Reshaping a minibinder against D,D-heptose 1,7-bisphosphate phosphatase

The starting design is an 84-residue minibinder that lays two helices and their connecting loop against a bacterial enzyme, D,D-heptose 1,7-bisphosphate phosphatase. All structures and effects described here are computed predictions, unverified by measurement.

Target sequence: MSGNRAVFLDRDGCVNVEDDHIRAIEQFRLYPDTLESIRKLSHAGFLIVIITNQSGVARGLMTEEFVKKVHKLMLKWFDGAGVKVNAVEYCPHHPDGTGEKYSIKCDCRKPEPGMLNRAAARLDIDFSRSYVVGDKLSDIELGPVTGAKAIMVRTGFGEREAVKIANGDHPAPDFIADGIKDAIDWILSDARLPGQS

Starting design: MSAGELADLDGMIADLRGLLNFIRAIIELLEEAVAADHHHGHHHHRFNFFGEDDDISNEEALRQLQKHYRYYQKAYNEALRKRQ

Structure prediction before any mutation:
């Protein structure tokens, strides 16, 4: 028996509208189809893990306390809609940040897999049966690093990043989706194919 | 529109309605808190929807949630039109 199946979802540009370092609660806006789409994953038996680089902390644009407040809001909205999120992981670091605490090279800033590995250890996740979804090349690079399948969404930075793939500047992910609904629909279809998990 | 697409749309409509109802309830509590602040002439009847939120006044929290309400209301109205 393998471990649990999971979907690792990027936050900004995937779950919520990309808004250039969210620094005020009003900037945190879910895409209208986020909750229903994630509910379909939960119904299919996937664990839901949110993973996000928050380099704005390292850049002095907001605090970790603020990031945690945003995540409390997100989880209240998810809970109110009957959507369970099994883990939320974030990375506050960037090597080019300001100050000592956050301007380090860490193991958790995507595409480093530290956030995914911590969630997988705690939740007994089998990456070979799991998926990563995000709007940047650093999100889809987690696929080869972990063994999960990778989906890029065109929302957020994804359309710009998809151009790099189309030009041959970066290997393609397993799928390029219009947004979170399209990504999740693809995952559900892929997971039903023989030999997938 | 397929049956699956209609079910997804109906789920989204229900989610947006739930969010709007929830946000409206919080706005009403914040409106009361802002009114209380004005009676005291200072900003210290905190409503802690966002937890230990010493960084944001009740008046600013109200403005932020009103913007959320308008965003989801627009999305809700668009989803209803699509359902027709």
């Amino acid at each position: 028996m393998s471990g649990n199946r999971a979907v690792f979802l990027d936050r900004d540009g995937c779950v919520n509208v990309e808004d250039d370092h969210i620094r005020a609660i009003e900037q945190f806006r879910l895409y209208p189809d986020t909750l229903e789409s994630i509910r379909k994953l939960s119904h299919a038996g996937f664990l839901i893990v949110i993973i996000t680089n928050q380099s704005g902390v390292a850049r002095g644009l907001m605090t970790e306390e603020f990031v945690k407040k945003v995540h409390k809001l997100m989880l209240k909205w998810f809970d109110g809609a009957g959507v369970k999120v099994n883990a939320v992981e974030y990375c506050p670091h960037h090597p080019d940040g300001t100050g000592e605490k956050y301007s380090i090279k860490c193991d958790c800033r995507k595409p480093e897999p530290g956030m995914l590995n911590r969630a997988a250890a705690r939740l007994d996740i089998d990456f070979s049966r799991s998926y990563v979804v995000g709007d940047k090349l650093s999100d889809i690079e987690l696929g080869p690093v972990t063994g999960a399948k990778a989906i890029m969404v065109r929302t957020g930075f994804g359309e710009r990043e998809a151009v790099k793939i189309a030009n041959g500047d970066h290997p393609a992910p397993d799928f390029i989706a219009d947004g979170i609904k399209d990504a999740i629909d693809w995952i559900l279809s892929d997971a039903r194919l023989p030999g997938q998990s | 529109m397929s049956a699956g697409e209609l079910a997804d749309l109906d789920g989204m409509i229900a989610d947006l309605r739930g969010l709007l109802n929830f946000i409206r309830a919080i706005i009403e509590l914040l409106e009361e808190a802002v009114a209380a602040d004005h009676h005291h002439g200072h900003h210290h009847h905190r409503f802690n929807f966002f937890g230990e939120d010493d960084d944001i006044s009740n008046e600013e929290a109200l403005r932020q949630l009103q913007k959320h309400y308008r965003y989801y209301q627009k999305a809700y109205n668009e989803a209803l039109r699509k359902r027709q």

On the binder's first helix, M12, L16, L19 and F22 form a nonpolar stripe across target P32, L35 and W77, while D8 and D15 pair with positive charges nearby. On the second helix, H68, Y71 and Y72 hydrogen-bond to the target backbone between I25 and L30. The binder's loop reaches target I25, K69, L73 and K76. Each candidate is made from the best design so far, called the parent, and compared with it.

The first candidate carries I23T, at a first-helix position with no lasting contact to the target. Versus the parent, it is predicted to bind worse. The threonine only grazes target W77. A smaller, more polar side chain may suit the edge of this nonpolar patch less well, though the contacts give no clear explanation.

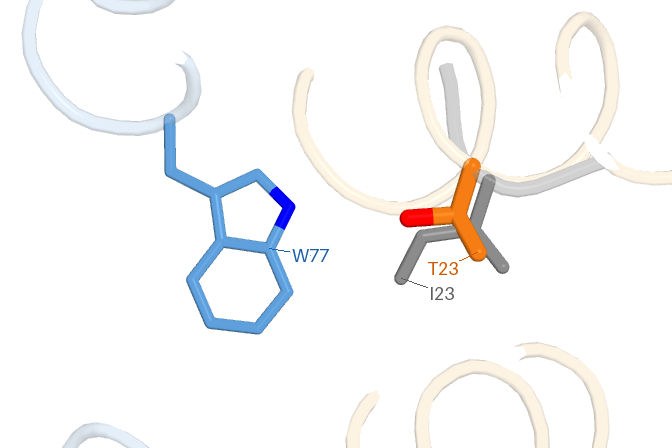
I23T beside target W77, with the old side chain in gray, the new one in orange and target residues in blue. The close-ups each come from a single predicted structure, whose polar contacts are dashed; the description keeps to bonds found in a majority of the models.

Y72I changes a second-helix tyrosine that hydrogen-bonds to the backbone of target L30 and rests against W77. Taken on its own, it appears in the model to disfavor binding. The binder adopts a different pose, with the isoleucine against target L61. Isoleucine has neither a hydroxyl nor a ring, and losing both plausibly loosens the original arrangement.

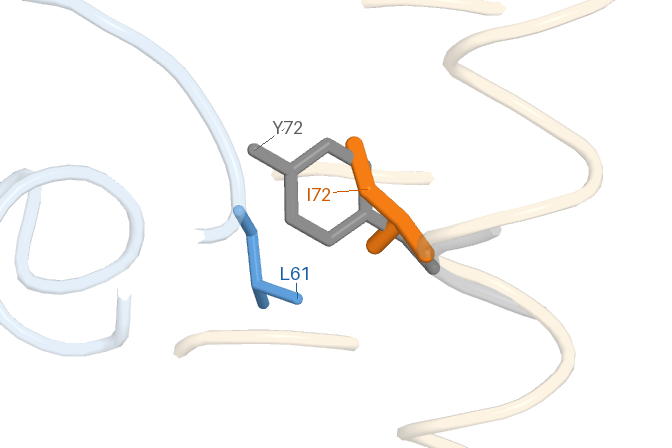
Y72I with target L61, the old binder laid onto the new pose.

A7K/D8W alters neighbors on the first helix. Binder A7 stays clear of the target, whereas D8 forms salt bridges with target K40 and K181 but lies near the like charges of E36 and D185. The candidate's predicted binding is probably indistinguishable from the parent's, and the parent is kept. K7 finds no partner, W8 spreads over target D33, E36, S37, K40, K181 and I184, and binder L16 loses touch with target P32. Added surface and relief from repulsion may roughly offset the lost interactions.

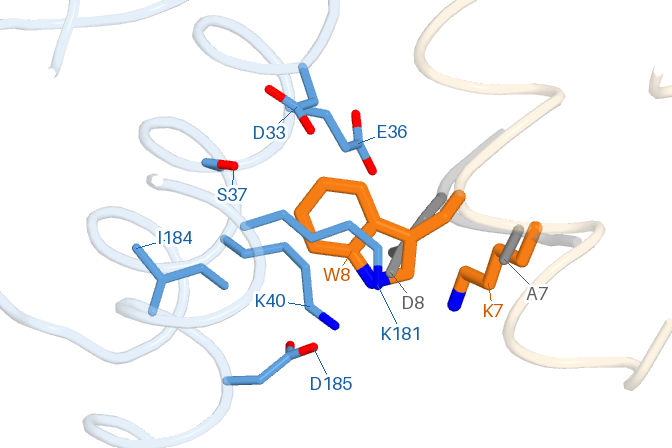
D8W and A7K, with target D33, E36, S37, K40, K181, I184 and D185.

M12Q replaces a first-helix methionine lying against target P32 and D33. When it is introduced, the modelled complex is weaker. The pose changes, leaving the glutamine to brush target R59 and L61. In this parent, methionine's nonpolar cover over the proline may help hold the helix in place.

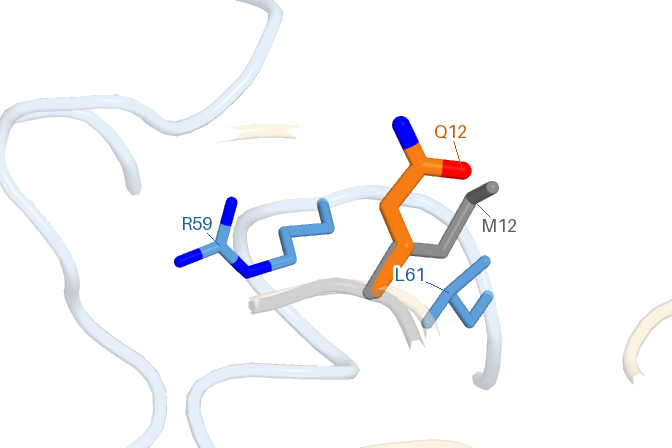
M12Q with target R59 and L61, the old binder laid onto the new pose.

E52D/H68K combines a change at a loop residue that has no stable target contact with one on the second helix. There, H68 hydrogen-bonds to the backbone of target I25 and F28 and touches I25, E26 and W77. Relative to the parent, the pair is expected to bind worse. In the altered pose, K68 has no lasting partner and D52 only skims target D12, K136 and F157. Losing the histidine's bonds is a plausible cause, although the two changes are not separated here.

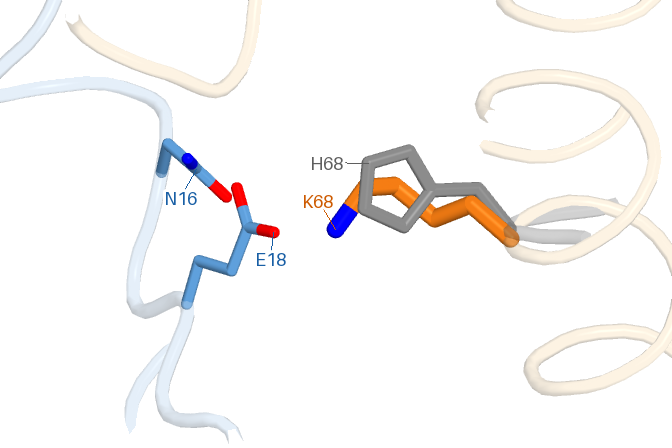
H68K with target N16 and E18, the old binder laid onto the new pose.

Y71V changes the second-helix tyrosine that lies along target R29 and hydrogen-bonds to the backbone of L30. By itself, it is predicted to disfavor binding strongly. The binder shifts to another pose, where valine makes no stable contact. Valine is short, lacks the hydroxyl and fits helices relatively poorly, so it probably cannot replace this anchor.

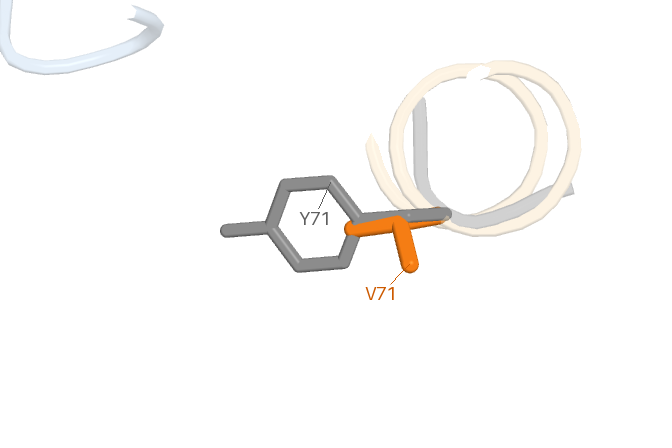
Y71V, the old binder laid onto the new pose, with no target residue close enough to draw.

H68R returns to the histidine that bonds to the backbone of target I25 and F28. The prediction marks this candidate as probably looser than the parent. The pose again differs, with arginine touching target V17 and bonding to its backbone. Together with the lysine result, this suggests that a long, positively charged side chain fits poorly so close to the target backbone.

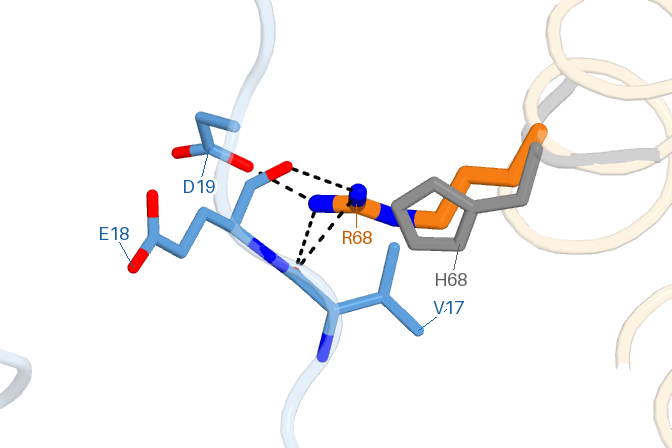
H68R with target V17, E18 and D19, the old binder laid onto the new pose.

L19H changes the first-helix leucine nestled against target L35 and W77. With it in place, the computed complex is much weaker. The binder cannot be placed reliably, so there are no new contacts to interpret. A polar ring is probably costly to bury between these nonpolar side chains.

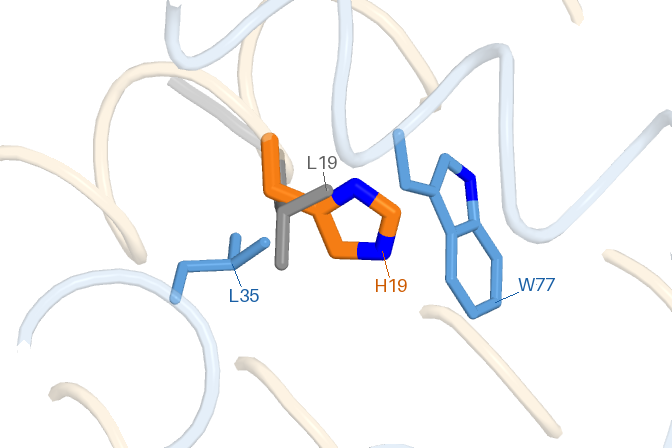
L19H with target L35 and W77, the variant laid onto the earlier design's pose.

D8W/L19W puts tryptophan in place of both the aspartate paired with target K40 and K181 and the leucine touching L35 and W77. Versus the parent, it is predicted to bind far worse. W8 covers much the same surface as before, while W19 touches W77 but not L35. Binder F50 gains target L73, but binder F22 loses W77, and the hydrogen bonds from binder D15 to target E36 and from binder F49 to target K76 disappear. Since D8W is tolerated alongside A7K, the likelier cause is a ring too bulky for position 19.

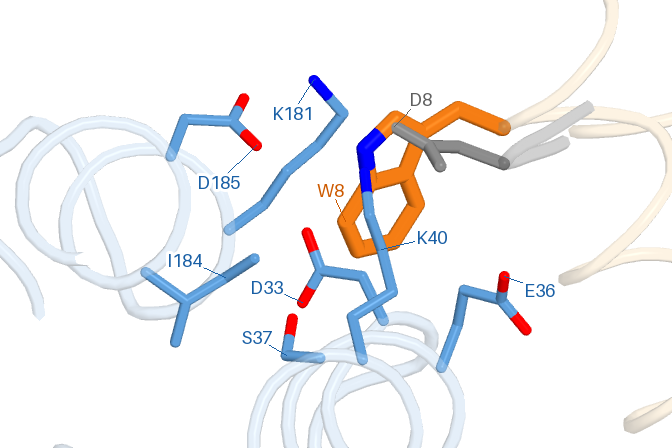
D8W with target D33, E36, S37, K40, K181, I184 and D185.

L19I exchanges that same leucine, against target L35 and W77, for its isomer. Taken alone, it appears in the model to favor binding strongly, and this candidate becomes the parent. Isoleucine keeps W77 but not L35. In the binder's loop, F49 leaves target K76 and gains I25, and F50 gains L73. Binder E60 also no longer sits near the like charge of target E26. A compact nonpolar side chain that branches closer to the backbone may let the binder settle better, but the contacts do not fully explain so large a gain.

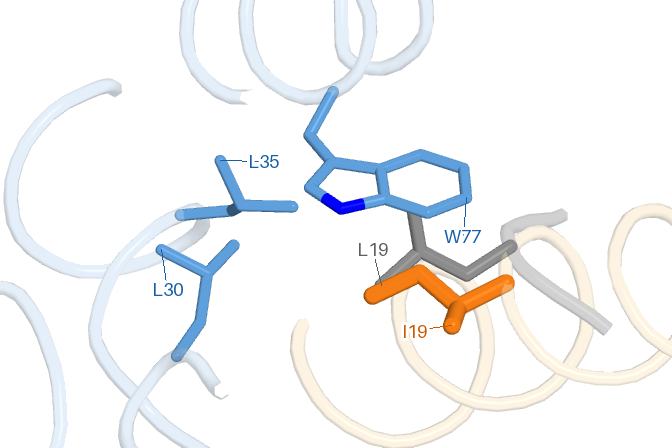
L19I with target L30, L35 and W77.

A61L/H68N changes two second-helix residues. In the new parent, binder A61 just reaches target E26, while H68 bonds to the backbone of E26 and touches E26 and R29. The pair is predicted to be probably tighter than the parent, and both changes are carried forward. N68 hydrogen-bonds to the backbone of target F28, and binder L61 grazes I25. Binder Q64 now touches I25 and bonds to its backbone, and I19 gains target L35, while the F49 and F50 contacts just acquired are lost. A short, neutral amide may suit this backbone better than lysine or arginine, but neither change can be credited alone.

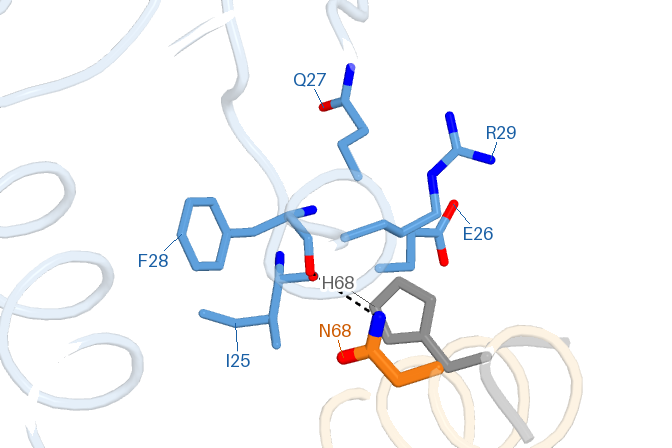
H68N with target I25, E26, Q27, F28 and R29.

M12Q/D54S replaces the methionine on target P32 and D33, along with a loop aspartate that now forms a salt bridge with target K69. When both are introduced, the modelled complex is about as tight as before, and the parent stays. Q12 lies against target D33 and E36, and S54 only brushes K69. M12Q is unfavorable in the starting design, so either the improved interface tolerates it better or D54S compensates.

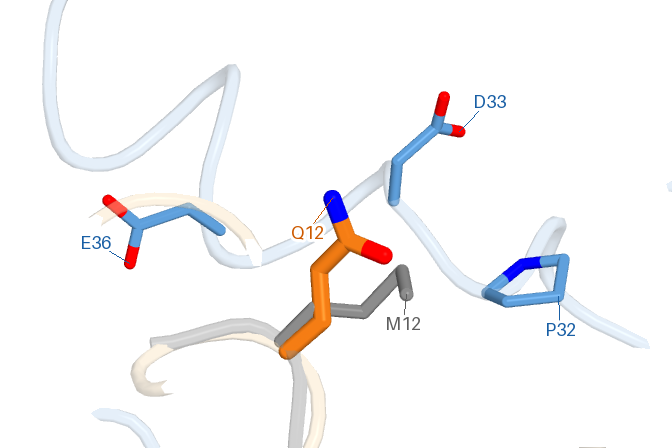
M12Q with target P32, D33 and E36.

E31K/Y76L changes one residue on each binder helix, neither in lasting contact with the target. Compared with the parent, it is expected to bind about equally well, and it is not kept. Both new side chains also stay off the target, which probably explains the result. A salt bridge appears between binder D55 and target K69 without evident benefit.

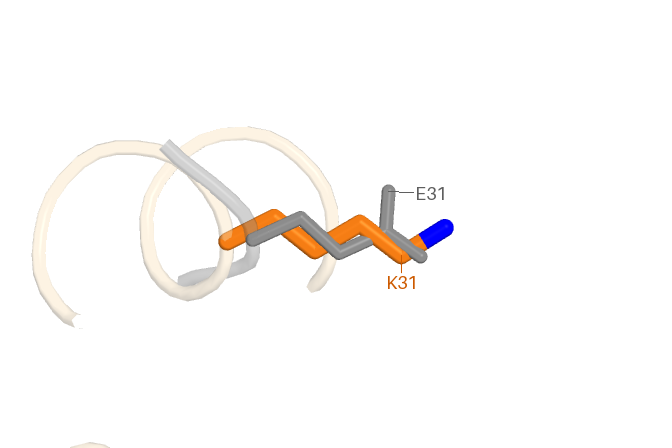
E31K, with no target residue close enough to draw.

Y72L revisits the tyrosine that bonds to the backbone of target L30 and leans on W77. On its own, it is predicted to disfavor binding strongly. The binder moves to a different pose, with the leucine only skimming target L61, M62 and F66. Isoleucine and leucine both displace the binder, which suggests that this position needs tyrosine's ring, its hydroxyl or both.

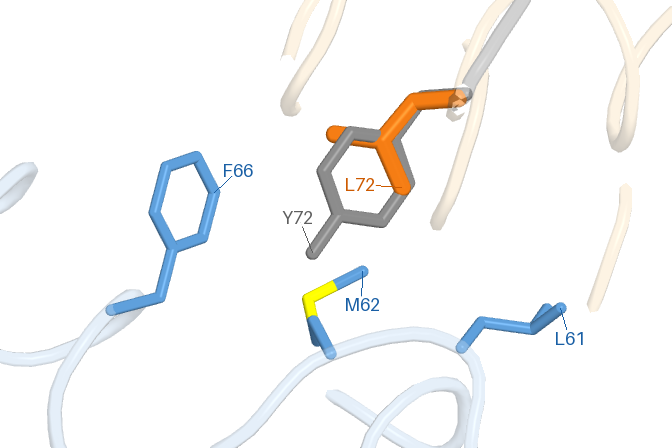
Y72L with target L61, M62 and F66, the old binder laid onto the new pose.

E31K alone reverses a first-helix charge that has no partner on the target. Its computed binding is probably indistinguishable from the parent's, and the parent remains. The lysine finds no partner either, so charge here seems to matter little.

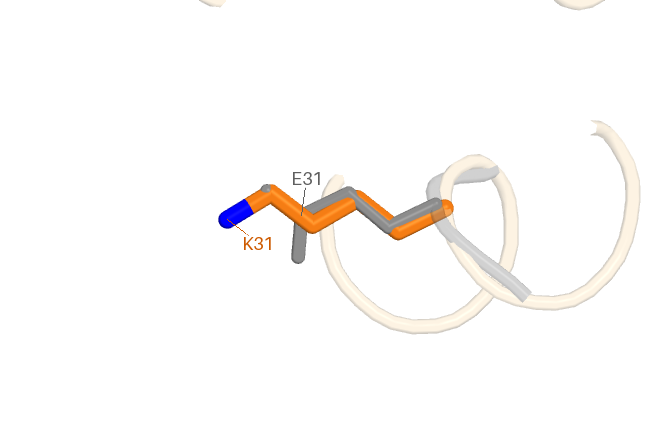
The single change E31K, with no target residue near enough to draw.

I19R/D55E replaces the isoleucine against target L35 and W77 and a loop aspartate that grazes K69. With these changes, the predicted complex is much weaker. No dependable binding arrangement emerges. Burying arginine's charge in the nonpolar patch is the likelier cause, in keeping with L19H, although D55E is not tested separately.

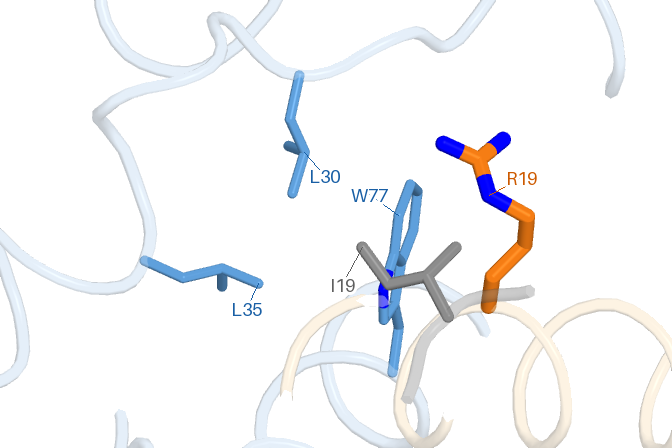
I19R with target L30, L35 and W77.

R46H changes a loop arginine that makes no stable contact with the target. Versus the parent, it is predicted to bind about equally well, and it is not adopted. The histidine also stays out of the interface, leaving little to gain or lose.

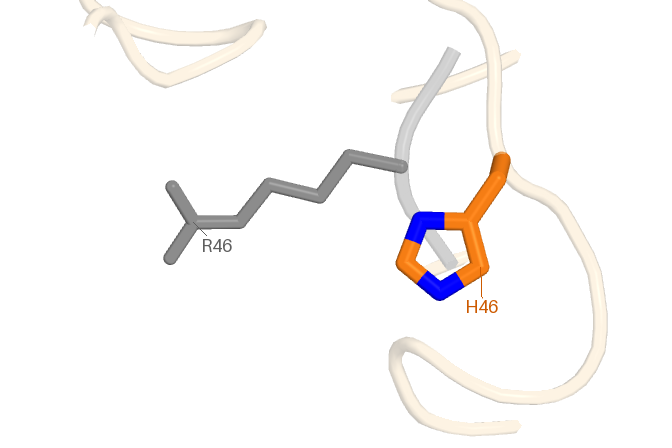
R46H, with no target residue close enough to draw.

The best design overall carries L19I/A61L/H68N. It is predicted to bind far better than the starting design, and its interface is modelled with confidence.

Final design: MSAGELADLDGMIADLRGILNFIRAIIELLEEAVAADHHHGHHHHRFNFFGEDDDISNEELLRQLQKNYRYYQKAYNEALRKRQ

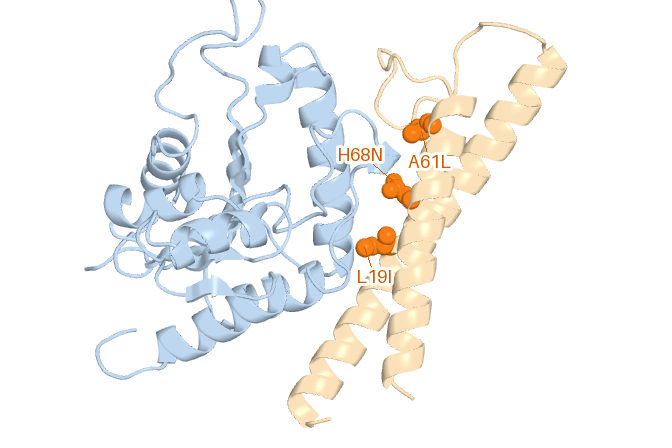
The whole final complex, with the target in pale blue, the binder in pale orange and side chains that differ from the start as orange spheres.

The predictions favor a binder that covers target L35 and W77 with closely fitted nonpolar side chains. Isoleucine is the best residue tried at binder position 19, with F22 and I23 joining it around W77. Polar, charged and bulky replacements at 19 all occur in much poorer candidates, and threonine at 23 is unfavorable. Binder M12, L16 and A75 cover target P32, though the need for methionine depends on the rest of the design.

Along the target backbone from I25 to L30, the predictions favor neutral hydrogen-bonding side chains. These are Q64, both tyrosines at 71 and 72, and a compact residue at 68, where asparagine does best in company with binder L61. The changes to avoid are aliphatic replacements for the tyrosines and long positive side chains at 68.

Salt bridges line the rim, joining binder D8 to target K40 and K181, D15 to R39, D54 to K69, and K67 to E26. Those at positions 8 and 54 can be lost in paired changes without a predicted penalty, and the changes tried at positions 7, 31, 46 and 76, away from the interface, bring no predicted gain.